# Side-chain chemistry at a helix-turn-helix binding site

A surface that mixes exposed hydrophobic groups with long, basic side chains poses a double problem: a binder must cover the former without stranding the charges of the latter. The target here, a helix-turn-helix domain-containing protein from Nocardiaceae, presents such a surface across its helices and adjoining strands.

Target sequence: MSRQLFSVQEGMSRTGLGRSSFFNKIASGEIRSVKVGKRRLIPDTAIDEYIERLESQSTGDAGVA

Starting minibinder, 80 residues: HRLLRLKRIVKEPEKDLISVMKVVKKLKSKSAAIKRLMDTSELILDDMEDQLEGESEADVLEARSVFKSFVRRLRKKLAQ

The two are predicted to dock like this:
Amino acid sequence: MSRQLFSVQEGMSRTGLGRSSFFNKIASGEIRSVKVGKRRLIPDTAIDEYIERLESQSTGDAGVA
Amino acid sequence: HRLLRLKRIVKEPEKDLISVMKVVKKLKSKSAAIKRLMDTSELILDDMEDQLEGESEADVLEARSVFKSFVRRLRKKLAQ
């Protein structure tokens, strides 16, 4: 699996979050971001981990696998 | 018309921050809410400056100043 870095706009699109919600998730650590120079980018794994946590919360599962 | 343009430029980031206020008020600690507000405001400020590509430096500096003043006002409300 290749690693990708997404822009903030792309991260919003892939998570379905509005801008304020997306920035709050970054600030809280729920969505990890990295700085490449001055640009703020979102690893694809951070998006995958966020979605996985949402699915676990909906089912009540701890996300074993 | 400079003033009208500055108000328009900062209006959208300010709306974003008002939405953030609703979320941070749910945090159980005032210090946690203030930290979250400040961290999130920096992310929004960076995004605002990216969207100001093509604007004059004077407008960018003024917009930054207006936004930071707004952040300080919200921070004070959380500290009450």
């Amino acid at each position: 699996m290749s690693r990708q870095l997404f822009s903030v706009q792309e991260g919003m699109s892939r998570t379905g979050l509005g801008r304020s919600s997306f920035f709050n998730k970054i600030a809280s650590g729920e969505i990890r971001s990295v700085k490449v120079g001055k640009r703020r980018l979102i690893p694809d794994t951070a998006i995958d981990e966020y979605i996985e946590r949402l699915e676990s919360q909906s089912t009540g599962d701890a996300g074993v696998a | 018309h400079r003033l009208l343009r500055l108000k328009r430029i900062v209006k959208e980031p300010e709306k974003d921050l008002i939405s953030v206020m609703k979320v941070v008020k749910k945090l159980k600690s005032k210090s946690a809410a203030i930290k979250r507000l400040m961290d999130t405001s920096e992310l929004i400020l960076d995004d605002m400056e990216d969207q100001l590509e093509g604007e004059s430096e004077a407008d960018v500096l003024e917009a930054r100043s207006v936004f930071k003043s707004f952040v300080r006002r919200l921070r004070k409300k959380l500290a009450q």

Binder helices 1 and 2 meet the target helix that carries R19, F23, N24 and A27, and helix 2 also reaches the target's strand residue R40. All structures and outcomes here come from computation, not experiment. Each step is compared with the parent sequence, the best design up to that point.

## The rim of the target helix

In step 1, R36Y ranks far worse. Binder R36, on helix 2, hydrogen-bonds to target N24 and lies against A27 and S28. With tyrosine the model finds no reliable binding mode, suggesting that a rigid ring poorly replaces the flexible arginine.

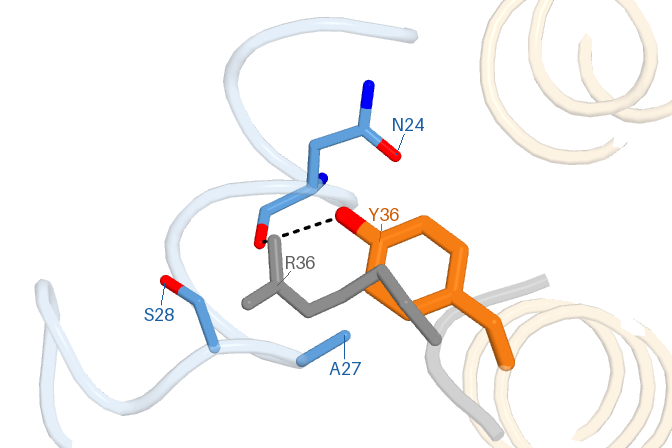
R36Y beside target N24, A27 and S28, with the old side chain gray, the new one orange and target residues blue. The close-ups each come from a single predicted structure, whose polar contacts are dashed; the text counts only contacts that most of the models share.

Step 2 combines K11A, D16N and Q51M, and is predicted to weaken binding greatly. Binder K11 has no stable contact and Q51 only grazes target R19, whereas D16, on helix 1, forms a salt bridge with that arginine. Neutralizing D16 could explain why the complex becomes uncertain, but the edits are not separated.

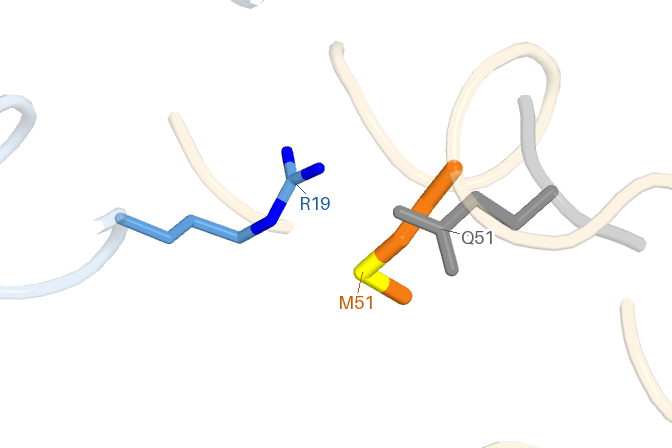
Q51M near target R19.

Q51W alone, in step 3, ranks worse. A bulky indole replaces a polar helix 2 side chain at the fringe of target R19, and the binder's placement becomes unreliable. So faint an original contact does little to explain the loss.

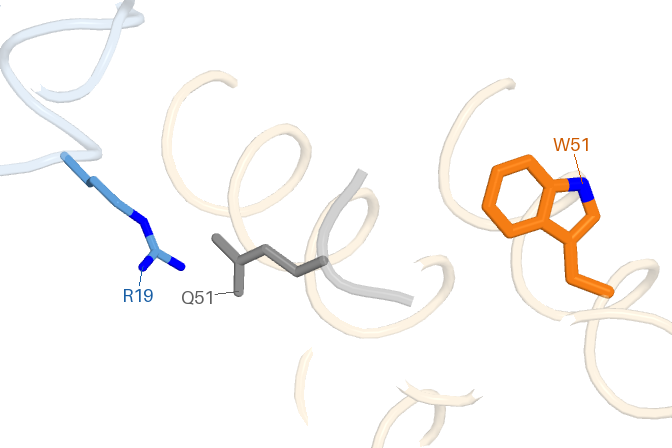
Q51W near target R19, overlaid on the parent's pose.

With S19T, V23E and R36L in step 4, the design is less likely to bind, by the model. On binder helix 1, S19 and V23 only brush target S20 and N24, respectively. Leucine cannot reproduce the hydrogen bond from R36 to target N24, although any of the edits may contribute to the unsettled docking.

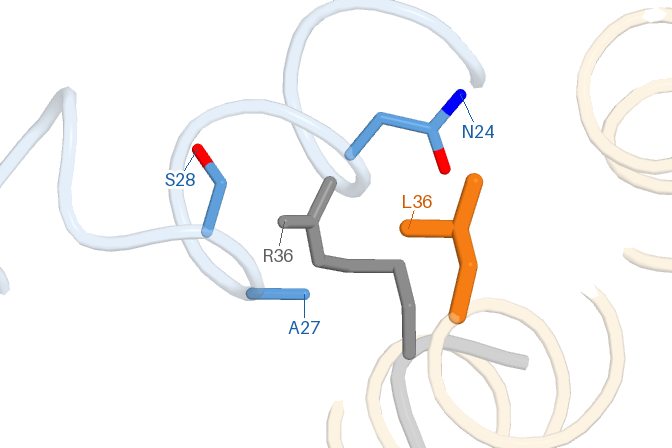
R36L with target N24, A27 and S28.

## The F23 patch and its basic neighbors

Step 5, I44L, leaves the ranking essentially unchanged, and I44 stays. Both isomers rest against target F23 from helix 2, so the ring appears to accept either branching pattern.

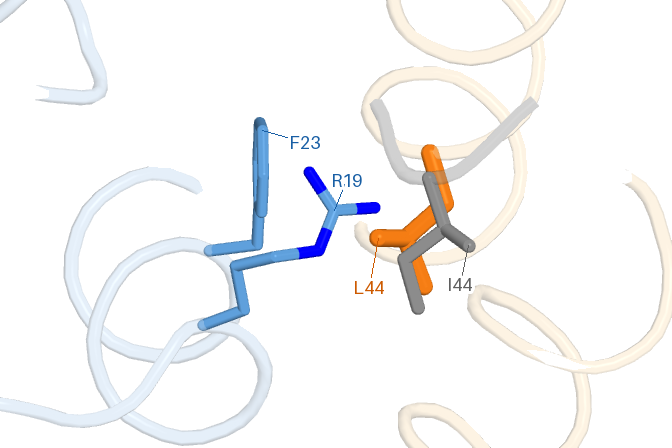
I44L with target R19 and F23.

In step 6, T40V is predicted to strengthen binding and enters the parent sequence. This helix 2 position touches target F23 before and after. Valine keeps threonine's shape but trades a hydroxyl for a methyl, which probably suits the nonpolar ring better.

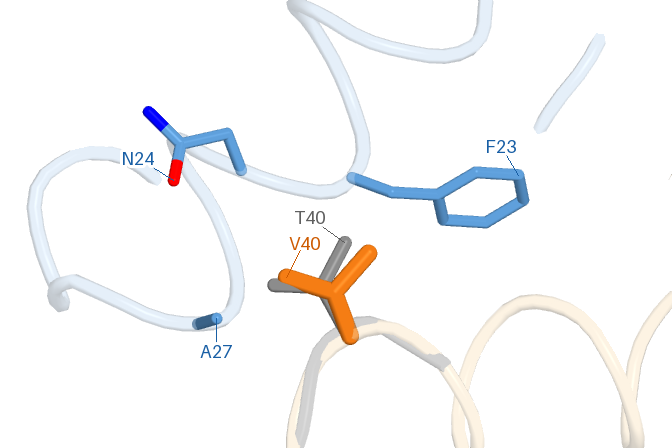
T40V with target F23, N24 and A27.

L43D, in step 7, ranks far worse. Binder L43 sits centrally on helix 2, against target F23, I26, A27 and R40, and the variant has no dependable placement. The cost of burying a carboxylate in this patch likely outweighs any attraction to R40.

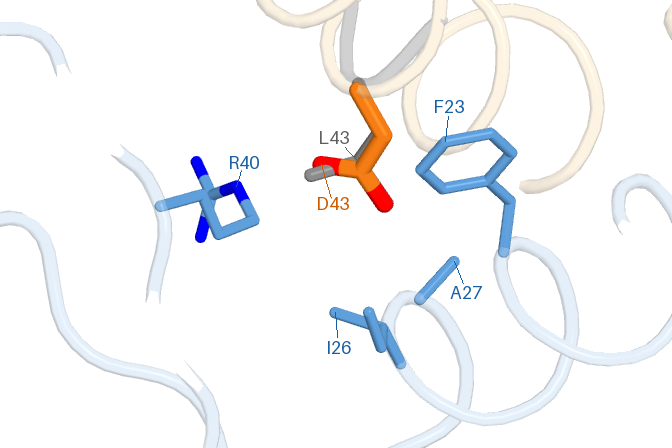
L43D overlaid on the parent's pose, with target F23, I26, A27 and R40.

Step 8 introduces D39E, D46W and D47E on helix 2, making binding much less likely, by the model. Binder D39 only skims target A27, but D46 pairs with target K35 and R40, and D47 pairs with target R19 while touching F23. No convincing complex remains. Removing one acid and lengthening another may disrupt these salt bridges, though individual effects are unresolved.

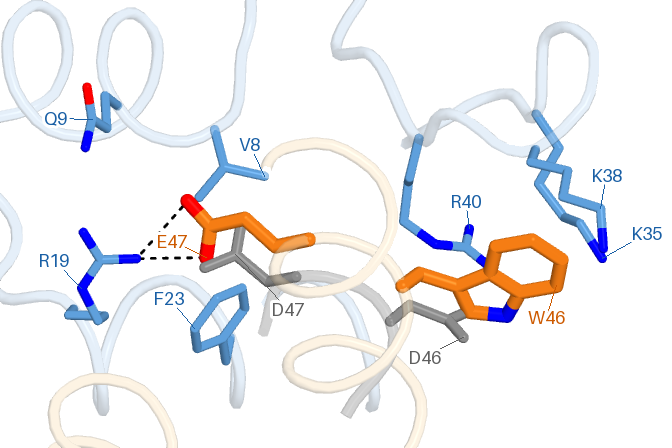
D46W and D47E with target residues including R19, F23, K35 and R40.

Step 9, V40F, is predicted to weaken binding sharply. Valine fits against target F23, whereas phenylalanine leaves the docking uncertain. Since threonine is also accommodated, the likely problem is size.

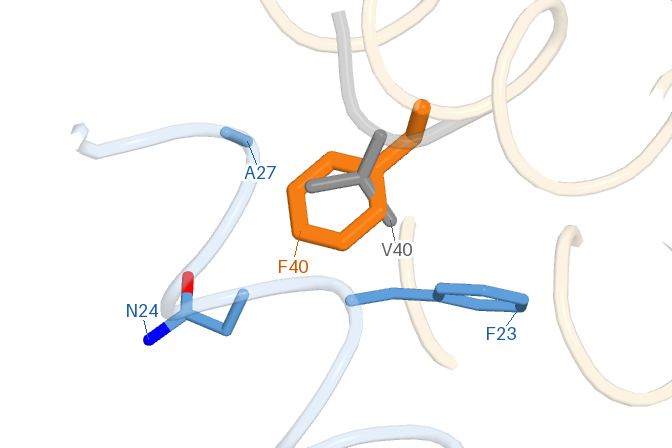
V40F with target F23, N24 and A27.

In step 10, I44G ranks far worse. Glycine removes the side chain that meets target F23 and may also loosen helix 2, and the model cannot place the binder reliably. Together with the leucine result, this points to a need for aliphatic bulk.

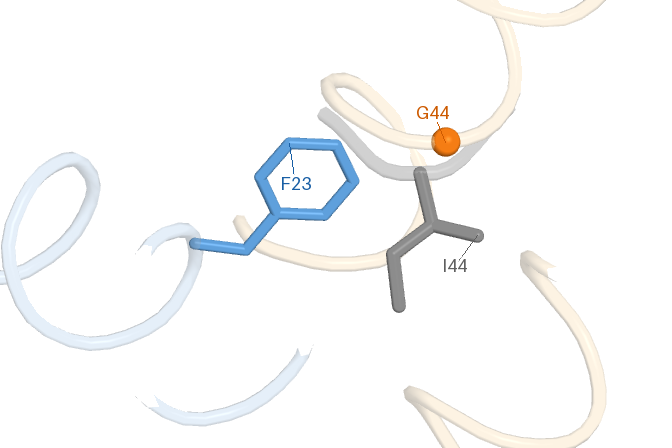
I44G beside target F23.

## The N24 edge and the strand surface

Step 11 applies R36Y to the parent sequence that now carries V40, and it ranks worse. Tyrosine keeps the hydrogen bond to target N24 and lies against N24 and A27, but loses arginine's contact with S28. Binder D50 gains a salt bridge to target R39, while V40 parts from target F23. Bonding to N24 is apparently not enough.

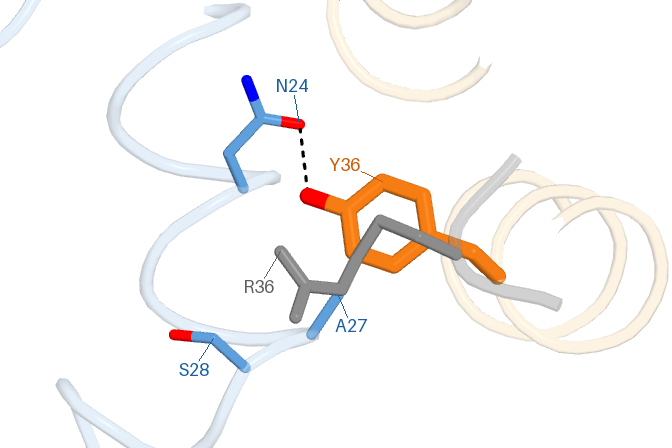
R36Y with target N24, A27 and S28.

V23I, in step 12, makes the design more likely to bind, by the model, and is carried forward. Where valine scarcely reaches target N24, isoleucine contacts both S20 and N24, and binder D16 gains a backbone hydrogen bond with target S20. The extra carbon plausibly closes a gap beside helix 1.

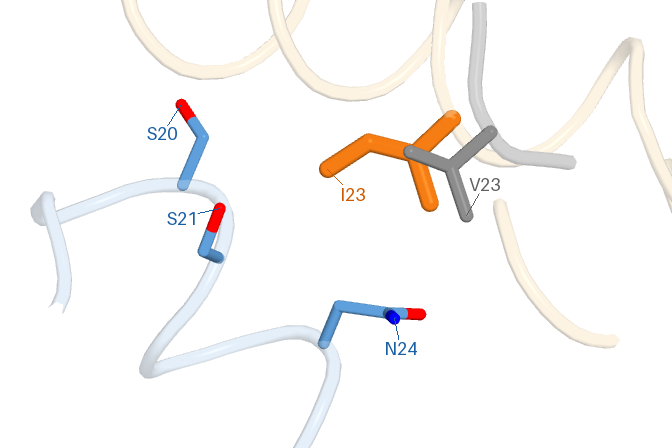
V23I with target S20, S21 and N24.

In step 13, D46E leaves predicted binding about the same and is not adopted. Either acid forms salt bridges with target K35 and R40, whose flexibility probably absorbs the difference in length. Glutamate's added packing against target K35 brings no evident benefit.

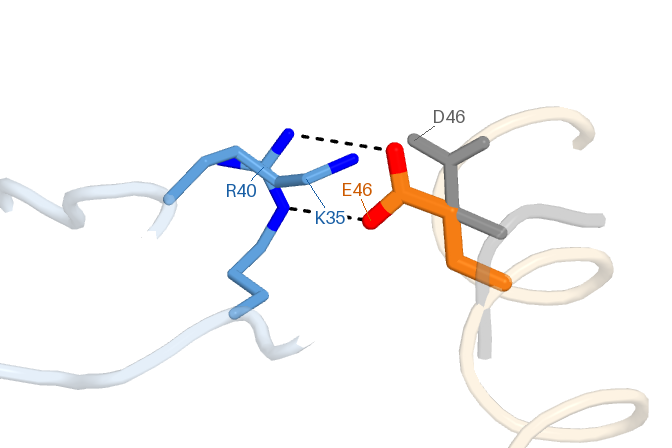
D46E with target K35 and R40.

Step 14, R36K, is predicted to weaken binding. Lysine retains the charge and the hydrogen bond to target N24, but leans on N24 instead of S28, while binder D50 picks up contact with target R39. As with tyrosine, the S28 contact disappears, suggesting that arginine's reach and broad guanidinium group matter.

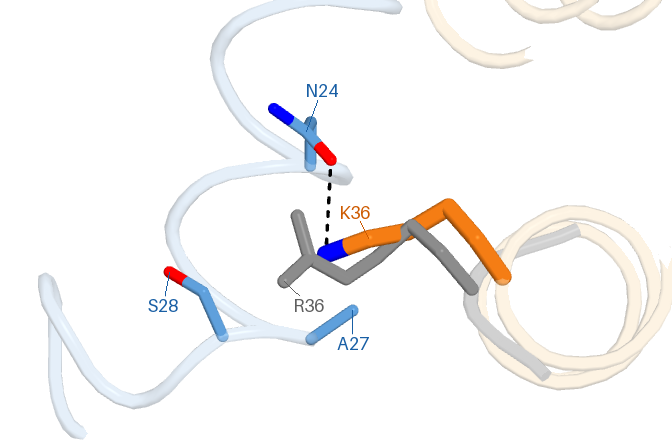
R36K with target N24, A27 and S28.

Step 15 combines I23V, D46Q and E53K, ranks better and becomes the parent sequence. The binder shifts on the target. The restored V23 now meets target N24, A27 and S28. Q46 gives up the salt bridges to target K35 and R40, lying instead along R39 and R40 and hydrogen-bonding to the R40 backbone. Binder position 53, in a loop, has no persistent contact in either form.

Elsewhere, binder E12 gains a salt bridge to target R19, and D16 reaches target F23. Binder D16 and V20 lose their links to target S20, and R36 loses its bond to target N24. The gain may reflect this whole rearrangement and cannot be assigned to one edit.

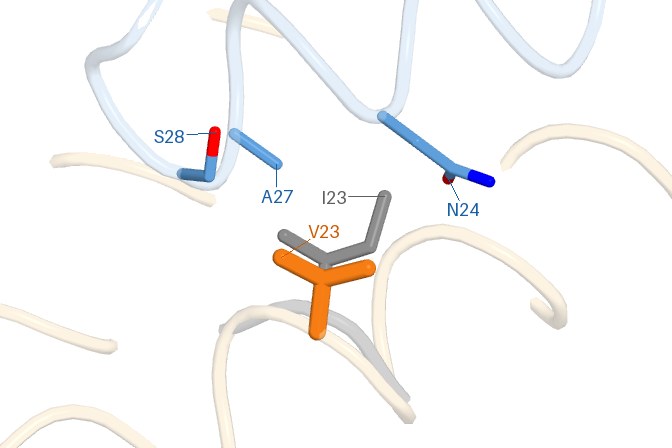
I23V with target N24, A27 and S28, the previous binder overlaid on the new pose.

## The two ends of the target helix

In step 16, D16N, R36E and D47L together rank far worse. In the parent sequence, D16 and D47 both pair with target R19, D47 also hydrogen-bonds to target Q9, and R36 bonds to the backbone of target A27 and S28. The edits remove both acids and replace a hydrogen-bond donor with an acceptor. Any of these changes could account for the lack of a well-defined complex.

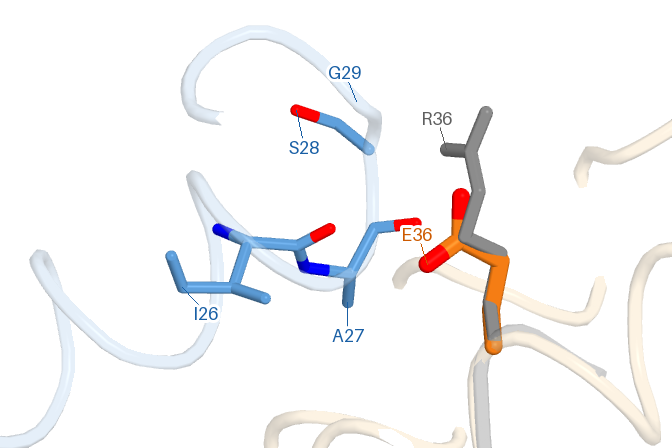
R36E overlaid on the parent's pose, with target I26, A27, S28 and G29.

R36M alone, in step 17, makes binding far less likely, by the model. Methionine cannot donate arginine's hydrogen bonds to target A27 and S28, and it contacts target P43 instead. Binder E12 and D16 also stop resting against target R19. An unfavorable approach of binder K35 to target R40 disappears, evidently without compensating. R36 thus appears to help hold the binder in register.

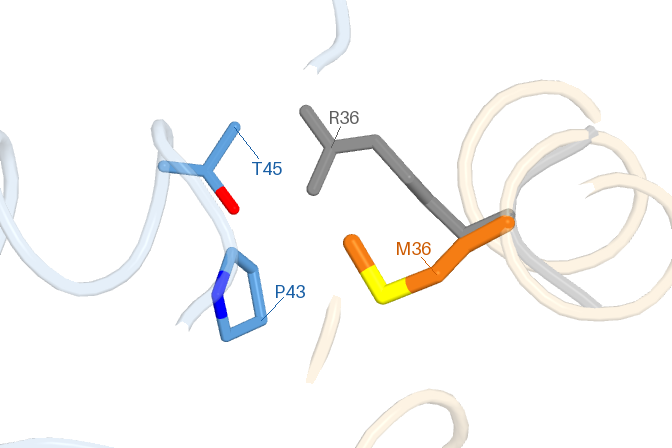
R36M with target P43 and T45, the previous binder overlaid on the new pose.

## The interface as a whole

The best design is that of step 15, which ranks far better than the start. It carries T40V, D46Q and E53K, with position 23 back at valine, and its interface is predicted with confidence.

Final sequence: HRLLRLKRIVKEPEKDLISVMKVVKKLKSKSAAIKRLMDVSELILQDMEDQLKGESEADVLEARSVFKSFVRRLRKKLAQ

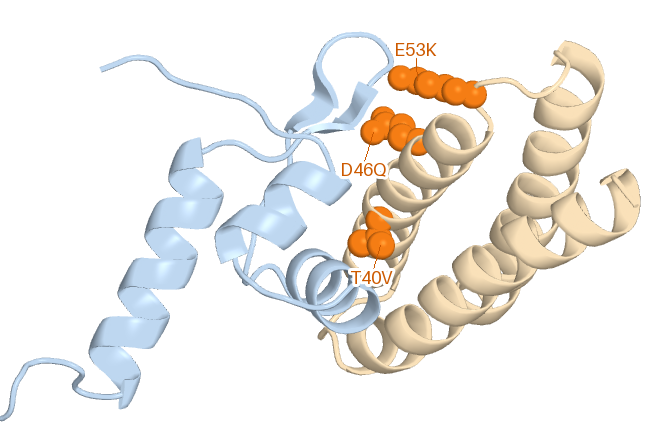
The final complex, with the target pale blue, the binder pale orange and side chains that differ from the start as orange spheres.

The predictions favor an aliphatic center over target F23, I26 and A27: a compact valine at binder position 40, leucine at 43, and isoleucine or leucine at 44. Binder V20, V23 and V24 extend this cover from helix 1, although the preferred size at 23 may depend on the pose.

Around that center, they favor arginine at binder position 36, reaching target A27 and S28, and acids facing the target's basic residues. Binder E12, D16 and D47 pair with target R19, while D39, E42 and D50 engage the strand cluster of target K35, R39 and R40, though no step isolates any of these acids. Binder position 46 accepts either acid, or glutamine in the shifted pose.

The predictions disfavor a large ring at binder position 40, an acid at 43, glycine at 44 and every tested replacement of R36. Combinations that remove the acids facing target R19 are likewise predicted to weaken binding.